Engineer: The target is a PEP-CTERM sorting domain-containing protein from Gammaproteobacteria.

Target sequence: MPPALPRRYAYLALLLSSLQPATAMLLYDNGPESAAGGIRLDETVVAQDFRLAAAALIDTVTFAGTERFVPSDFAWRIYADNSSKPGALLLEGSGTAVRTFLGTTATTTRYRYTLDIGALMLAAGDYWLGLSGSIGTTWSGTPDNGSSQTLLLDDDPFTDPFVGWKPALLVHPEQSFQILGTLQIDTPPTAALLGSAALALAAARRRTARRS

Starting minibinder: MSPRELLEKGTMEIIKVLGEELGIELTEKEIKMMKEFVKVQGFNPIEDVDIEEAKEKYKEFKKKYEALQ

Backbone model:
């Protein structure tokens, strides 16, 4: 009769269970949706700065926005900071978002959008989120929090021939978004992992010693 | 009418109303500035626009725009 799963495999399974994937958490919050509208995503890339207080693996962006025509897709970018403007491109992607209904206007639907951006390990520091979207989409504003700024990539044929990042000239609001992911700090999960491994090894040795 | 044409029409309707409400001549320079304002405010269509709020916001926008020139 074959034995049940050996106890050391049970302890290994317990150890692996204690390595639970860290739950995604809020790493940066630029603020909630404002009723004051938003900036169009369908003509240029719109960029907003954010700051990470600690090293993190970012994997999710949420933002408030609107869509007028369907289907709606978005493109996202994460930039390193370069003198208070988007610098080196660190990540880009595109696709549909998970949508959480917020309400309607006469011709638009307001959503909170959730973007799975993959995974990007970042040190603590300053970065930029760039968004663009399909025709008729907007990135909703948030009340001014005093620390963020919105830039546009100037490639609109109705502007000067200059190409580069320019201020969006918003009167009040910044853009509503959140960065989510997992902190990569020296913390109790590392200590718990080492402690669990030590406990599993000690239990395995006791099992062997108790066999007679 | 295509989604692009609808947005362009709506933008020009908002610009026309703003010009009338503010008493401003719609030169090519003014229209260019108002188009950027409509974009950053996300106004479209005019039925969703609070015109009195838009007038005050445009005055502030224009001041900032001209200061950058």
């Amino acid at each position: 009769m074959p034995p049940a799963l050996p106890r050391r495999y049970a302890y290994l399974a317990l150890l692996l269970s204690s390595l639970q994937p860290a739950t995604a958490m809020l790493l940066y919050d630029n603020g909630p949706e404002s009723a004051a509208g938003g900036i169009r995503l369908d003509e240029t890339v719109v960029a907003q700065d954010f700051r990470l207080a600690a090293a993190a693996l970012i994997d999710t962006v949420t933002f408030a926005g609107t869509e007028r025509f369907v289907p709606s897709d978005f493109a996202w970018r994460i930039y390193a900071d370069n003198s208070s403007k988007p610098g080196a491109l660190l990540l880009e992607g595109s696709g549909t978002a998970v949508r959480t209904f917020l309400g309607t206007t006469a011709t638009t639907t307001r959503y909170r959008y959730t973007l799975d951006i993959g995974a990007l390990m970042l040190a603590a520091g300053d970065y930029w989120l760039g968004l663009s979207g399909s025709i008729g989409t907007t990135w909703s504003g948030t009340p001014d929090n005093g620390s963020s700024q919105t830039l546009l990539l100037d490639d609109d044929p109705f502007t000067d021939p200059f190409v580069g990042w320019k201020p969006a000239l918003l009167v009040h609001p910044e853009q509503s978004f959140q960065i989510l992911g997992t902190l990569q700090i020296d913390t109790p999960p590392t200590a718990a992992l080492l402690g669990s491994a030590a406990l599993a090894l000690a239990a395995a040795r006791r099992r062997t010693a108790r066999r007679s | 009418m295509s989604p692009r044409e609808l947005l362009e029409k709506g933008t020009m309707e908002i610009i026309k109303v703003l010009g009338e409400e503010l008493g401003i001549e719609l030169t090519e320079k003014e229209i260019k500035m108002m188009k950027e304002f409509v974009k950053v405010q996300g106004f479209n269509p005019i039925e969703d626009v609070d015109i009195e709020e838009a007038k005050e916001k445009y005055k502030e926008f224009k001041k900032k725009y001209e200061a950058l020139q």

Analyst: Every structure and every effect on binding here is a computed prediction, not a measurement.

Engineer: The first trial is D48I+F61L. In the binder's loop, D48 hydrogen-bonds to target T105 and the A106 backbone, while F61 in helix 3 rests on target L169. What happens?

Analyst: Predicted binding is far weaker, and the binder has no reliable placement. Isoleucine cannot make aspartate's side-chain hydrogen bonds, and leucine offers less surface than phenylalanine, so either could be responsible. The starting sequence remains the working design.

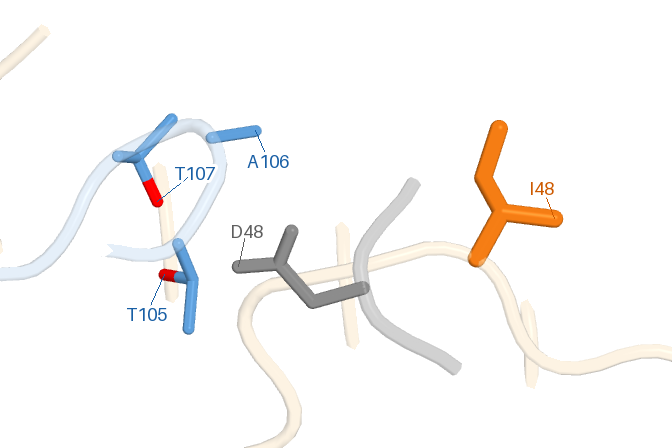
D48I overlaid on the earlier pose, with the old side chain gray, the new one orange, and target T105, A106 and T107 blue. These views use one predicted model apiece and draw its polar contacts as dashes; only those that persist from model to model count as bonds in the text.

Engineer: What about Y65F alone? That helix 3 tyrosine also lies against target L169.

Analyst: It is predicted to be very harmful, leaving the binding position uncertain. Only a hydroxyl is removed, so that group appears to matter, though the contact with L169 doesn't explain why.

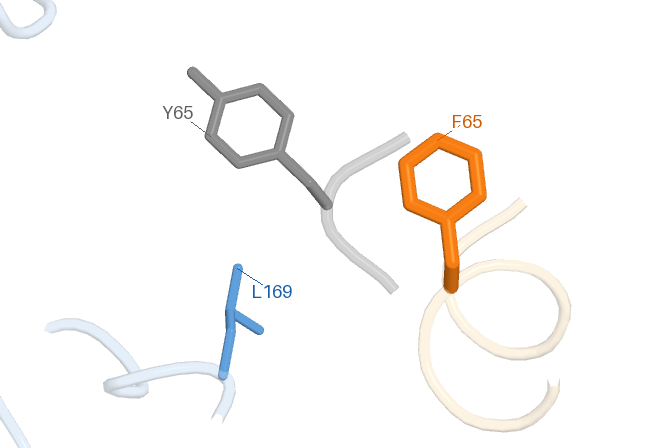
Y65F overlaid on the earlier pose beside target L169.

Engineer: Next is R4Q+E36M+K39I. R4 in helix 1 grazes target I135. In helix 2, E36 forms a salt bridge with target K166, while K39 touches target E43 and bonds backbone to backbone with target R40.

Analyst: The set is predicted to be harmless, but brings no gain and isn't kept. Q4 and I39 preserve the old contacts, while M36 gives up the bridge and just brushes target L152. The bridge seems dispensable here, and a backbone bond needn't depend on lysine.

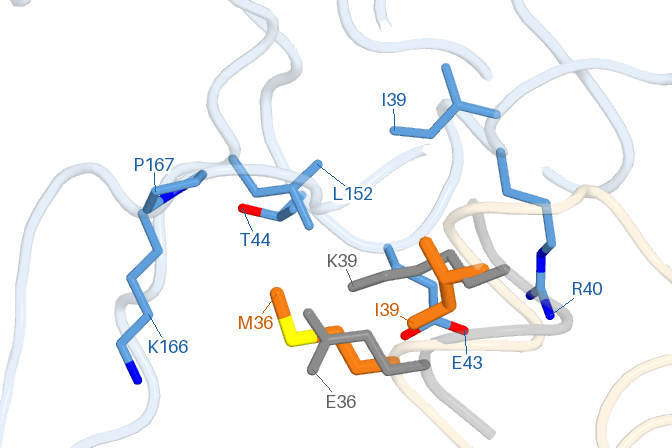
K39I and E36M with target R40, E43, L152 and K166.

Engineer: How does G42E+D48L+Y65A fare? Loop residue G42 shares a backbone hydrogen bond with target G38, D48 bonds to target T105 and A106, and Y65 meets target L169.

Analyst: Predicted binding is much weaker, with no trustworthy pose to inspect. Losing both the aspartate's hydrogen bonds and the tyrosine ring is a plausible cause, but the three effects can't be separated.

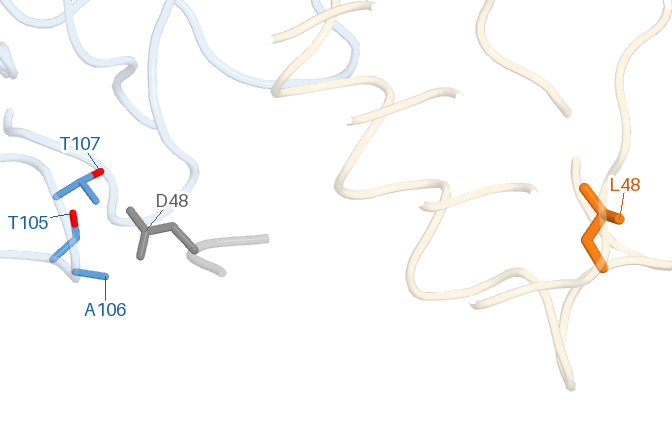
D48L superimposed on the earlier pose near target T105, A106 and T107.

Engineer: And K35R+D48V+F61L? K35 in helix 2 has no lasting target contact, D48 has those same hydrogen bonds, and F61 sits on target L169.

Analyst: This is predicted to be severely harmful, and no clear docking emerges. Arginine preserves the charge at 35, so suspicion falls mainly on the two interface mutations.

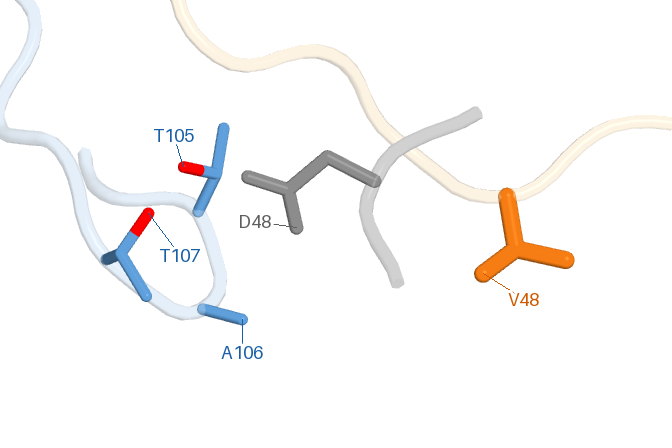
D48V set on the earlier pose with target T105, A106 and T107.

Engineer: Consider L7F+F61E. L7 in helix 1 nestles against target R68, F69 and I135, and F61 covers target L169.

Analyst: Predicted binding is weaker, and the new contacts are uncertain. Phenylalanine may crowd the site at 7, or glutamate's charge may be a poor neighbor for the target's leucine.

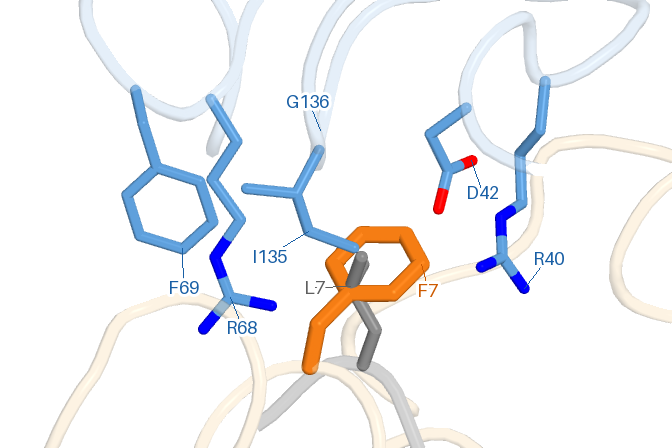
L7F among target R40, R68, F69 and I135.

Engineer: What of G42T+E60Y+L68Y? G42 has its backbone bond to target G38. In helix 3, E60 touches target V171 and L68 touches target L169.

Analyst: Predicted binding is about the same, so the working design stays. T42 lies against target G38, I39 and T138, Y60 against target L170 and V171, and Y68 against target P167. These positions seem to have room for larger side chains, with new packing perhaps offsetting lost hydrogen bonds.

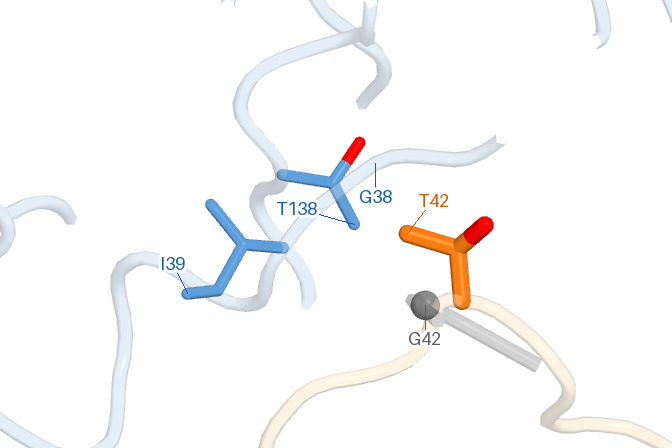
G42T beside target G38, I39 and T138.

Engineer: Now L7I alone, changing the leucine that meets target R68, F69 and I135.

Analyst: That is predicted to be helpful, and it becomes the working design. I7 keeps the same partners while contacts shift elsewhere. Binder D48 gains a bond to target T107 and loses the one to A106, and binder K64 and L68 reach target L169 and P167, respectively. Isoleucine branches closer to the backbone, which may adjust how the whole binder sits.

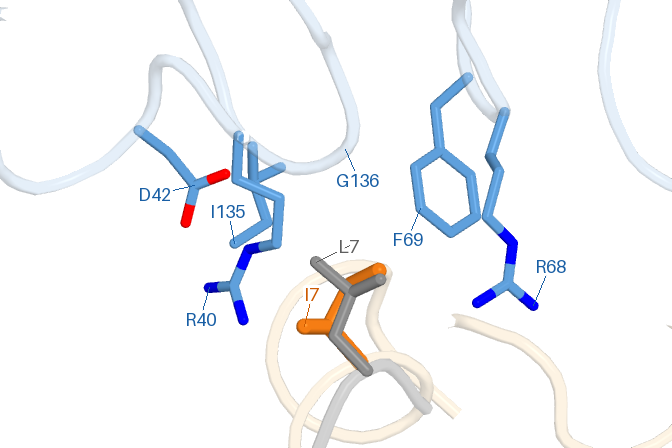
L7I with target R68, F69 and I135.

Engineer: From there, take L6E+I7L. L6 in helix 1 leans on target F69, and I7, touching target R68, F69 and I135, returns to leucine.

Analyst: Predicted binding becomes far weaker, without a dependable pose. The starting design accommodates L7, so the likelier trouble is the new charge beside the target's aromatic ring.

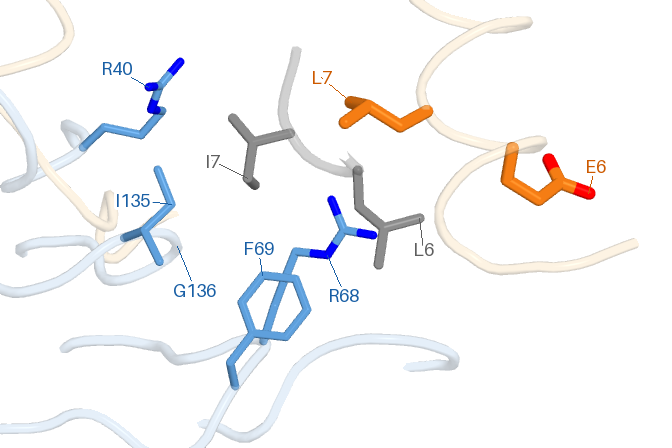
I7L and L6E overlaid on the earlier pose near target R68, F69 and I135.

Engineer: What does R4D+D48Q+F61I do? In the working design, R4 forms a salt bridge with target E43, D48 bonds to target T107, and F61 contacts target L169.

Analyst: The combination is predicted to be very harmful, and its placement is unresolved. D4 could repel target E43, glutamine changes the reach and charge at 48, and isoleucine removes the ring at 61. Any of these may contribute.

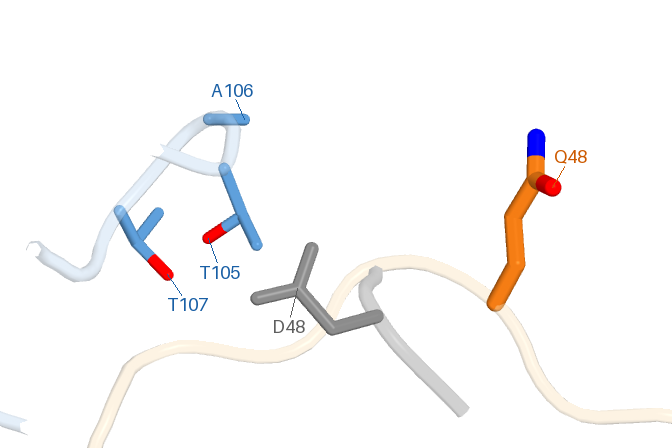
D48Q placed on the earlier pose beside target T105, A106 and T107.

Engineer: And L6E by itself, replacing the leucine against target F69?

Analyst: Much weaker binding is predicted, again with no settled pose. This mutation is enough to damage the working design, probably by taking a nonpolar partner away from F69.

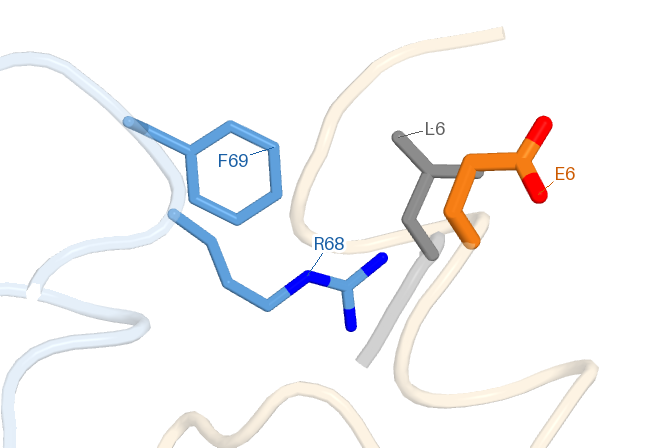
L6E superimposed on the earlier pose with target R68 and F69.

Engineer: E36D shortens the helix 2 side chain that pairs with target K166. Does length matter?

Analyst: The mutation is predicted to be harmless, and it isn't carried forward. D36 still makes the salt bridge. Together with the earlier methionine variant, that suggests a tolerant position.

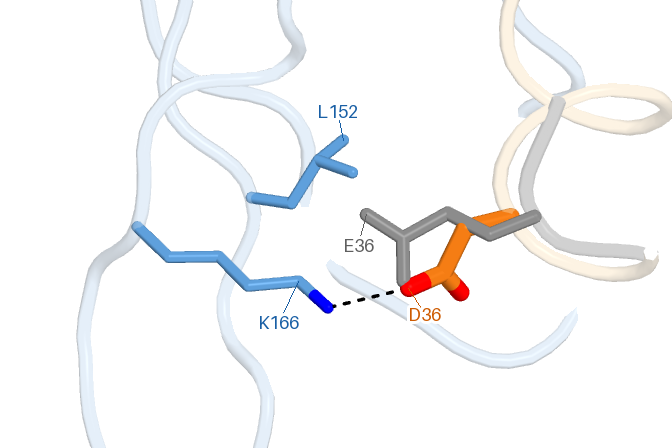
E36D near target L152 and K166.

Engineer: Next comes N44W+F61L+K64F. Loop residue N44 hydrogen-bonds to target R68, while F61 and K64 both lie against target L169.

Analyst: Predicted binding is far weaker, and no contacts can be assigned with confidence. Tryptophan may be too bulky for the loop. However, every variant containing F61L has fared badly, so N44W can't take the blame alone.

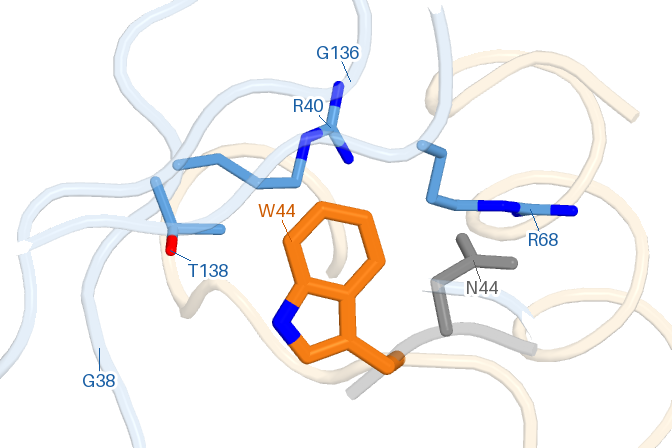
N44W set on the earlier pose among target G38, R40, R68, G136 and T138.

Engineer: How about L6E+I7L+P45V? L6 touches target F69, I7 touches target R68, F69 and I135, and loop residue P45 rests on target R68 and T107.

Analyst: Predicted binding is stronger, and all three mutations enter the working design. E6 stays against target F69 and forms a salt bridge with R68. L7 meets target R40 and I135, and V45 meets target T107. Binder T11 gains a hydrogen bond to target R40, while binder N44 loses its bond to R68.

Since L6E+I7L is predicted to be very harmful without it, P45V makes the difference in this background. Replacing the rigid proline may relax the loop and free target R68 to pair with E6. Whether P45V helps alone is unknown.

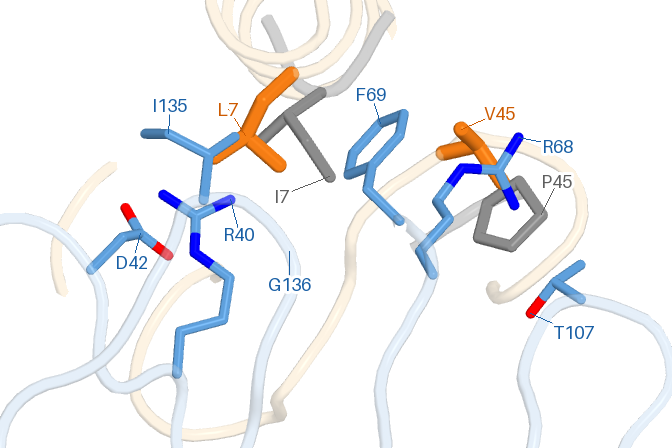
I7L and P45V with target R40, R68, T107 and I135.

Engineer: Then Q41F+V45E. Q41 in helix 2 only skims target G38 and V171, and V45 sits against target T107.

Analyst: The pair is predicted to be harmful and is dropped. F41 contacts target V171 and H172, and E45 keeps target T107 while adding a salt bridge to R68. Meanwhile, binder L7 loses target R40 and binder E36 loses target L152. Perhaps E45 competes with E6 for the arginine, or the new ring displaces the binder. Attractive local contacts needn't improve the whole interface.

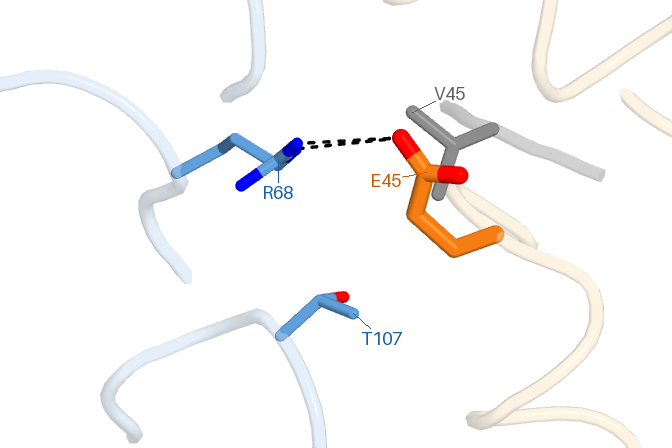
V45E beside target R68 and T107.

Engineer: What happens with Q41L+N44K+D48L? Q41 has those faint contacts, N44 now lies against target R68, and D48 bonds to target T107.

Analyst: Binding is predicted to be much weaker, with no convincing arrangement of the pair. K44 may be repelled by target R68, and L48 cannot supply the side-chain hydrogen bond. Neither effect is isolated.

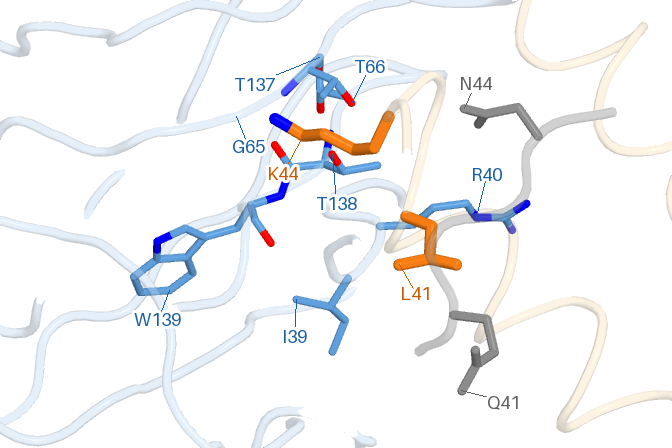
N44K and Q41L overlaid on the earlier pose near target I39, R40, T138 and W139.

Engineer: R4K keeps the positive charge where arginine pairs with target E43 and touches target I135. How does it compare?

Analyst: Predicted binding is essentially unchanged, and R4 stays. K4 retains the I135 contact without the salt bridge, which suggests that this bridge contributes little.

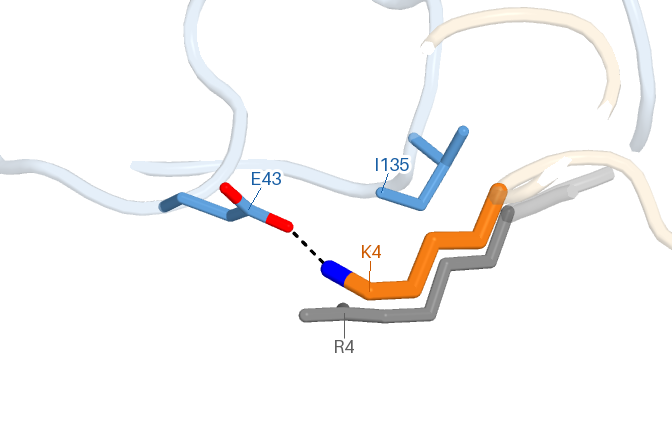
R4K with target E43 and I135.

Engineer: And T11N+K29E? T11 in helix 1 hydrogen-bonds to target R40, while K29 in helix 2 makes no consistent contact with the target.

Analyst: Together they are predicted to be helpful, and both are kept. N11 also bonds to target R40, and E29 still has no regular partner. The amide might suit the arginine better, or E29 might improve the binder's charge balance, but the contacts don't reveal which mutation matters.

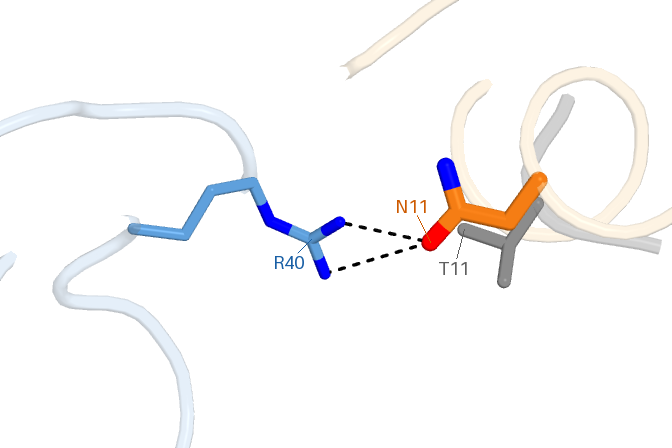
T11N beside target R40.

Engineer: Which design is best overall?

Analyst: The one just reached, which differs from the start by L6E+T11N+K29E+P45V, with position 7 back to leucine. Its predicted binding is far stronger than the starting design's, and its interface is modelled with confidence.

Final sequence: MSPREELEKGNMEIIKVLGEELGIELTEEEIKMMKEFVKVQGFNVIEDVDIEEAKEKYKEFKKKYEALQ

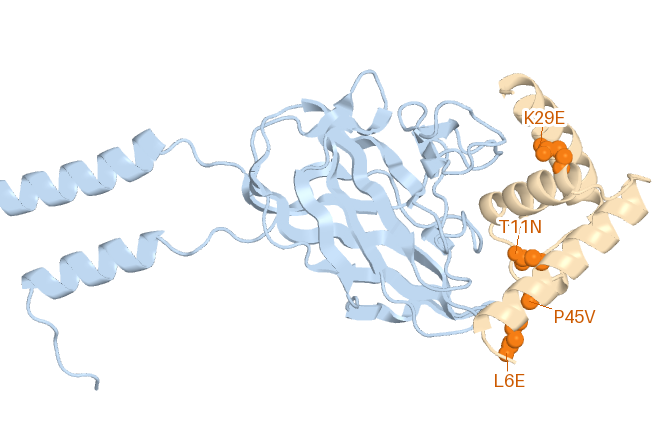
The whole final complex, with the target pale blue, the binder pale orange, and side chains that differ from the start as orange spheres.

Engineer: So what does this target want from a binder?

Analyst: The predictions favor nonpolar cover on two patches. Binder helix 1 meets target F69 and I135, with leucine or isoleucine at 7 depending on its neighbors. Helix 3 surrounds target L169 with F61, K64, Y65 and L68. Tyrosine is clearly preferred over phenylalanine at 65. F61 also looks worth keeping, though it never changes alone.

Between those patches, binder K39 and G42 make backbone bonds to target R40 and G38, and both positions tolerate another side chain. The favored design has a small hydrogen-bonding residue at 11 for target R40, asparagine at 44 beside target R68, and valine at 45 and aspartate at 48 against target T107. Binder positions 4 and 36 can lose their salt bridges at little predicted cost.

The predictions argue against replacing D48, or putting bulk or positive charge at 44, although that evidence comes only from combined mutations. They also disfavor glutamate at 6 while proline remains at 45. E6 is favored only alongside L7 and V45, and in the final model it lies against target F69 without the R68 bridge, so those three positions are best chosen together.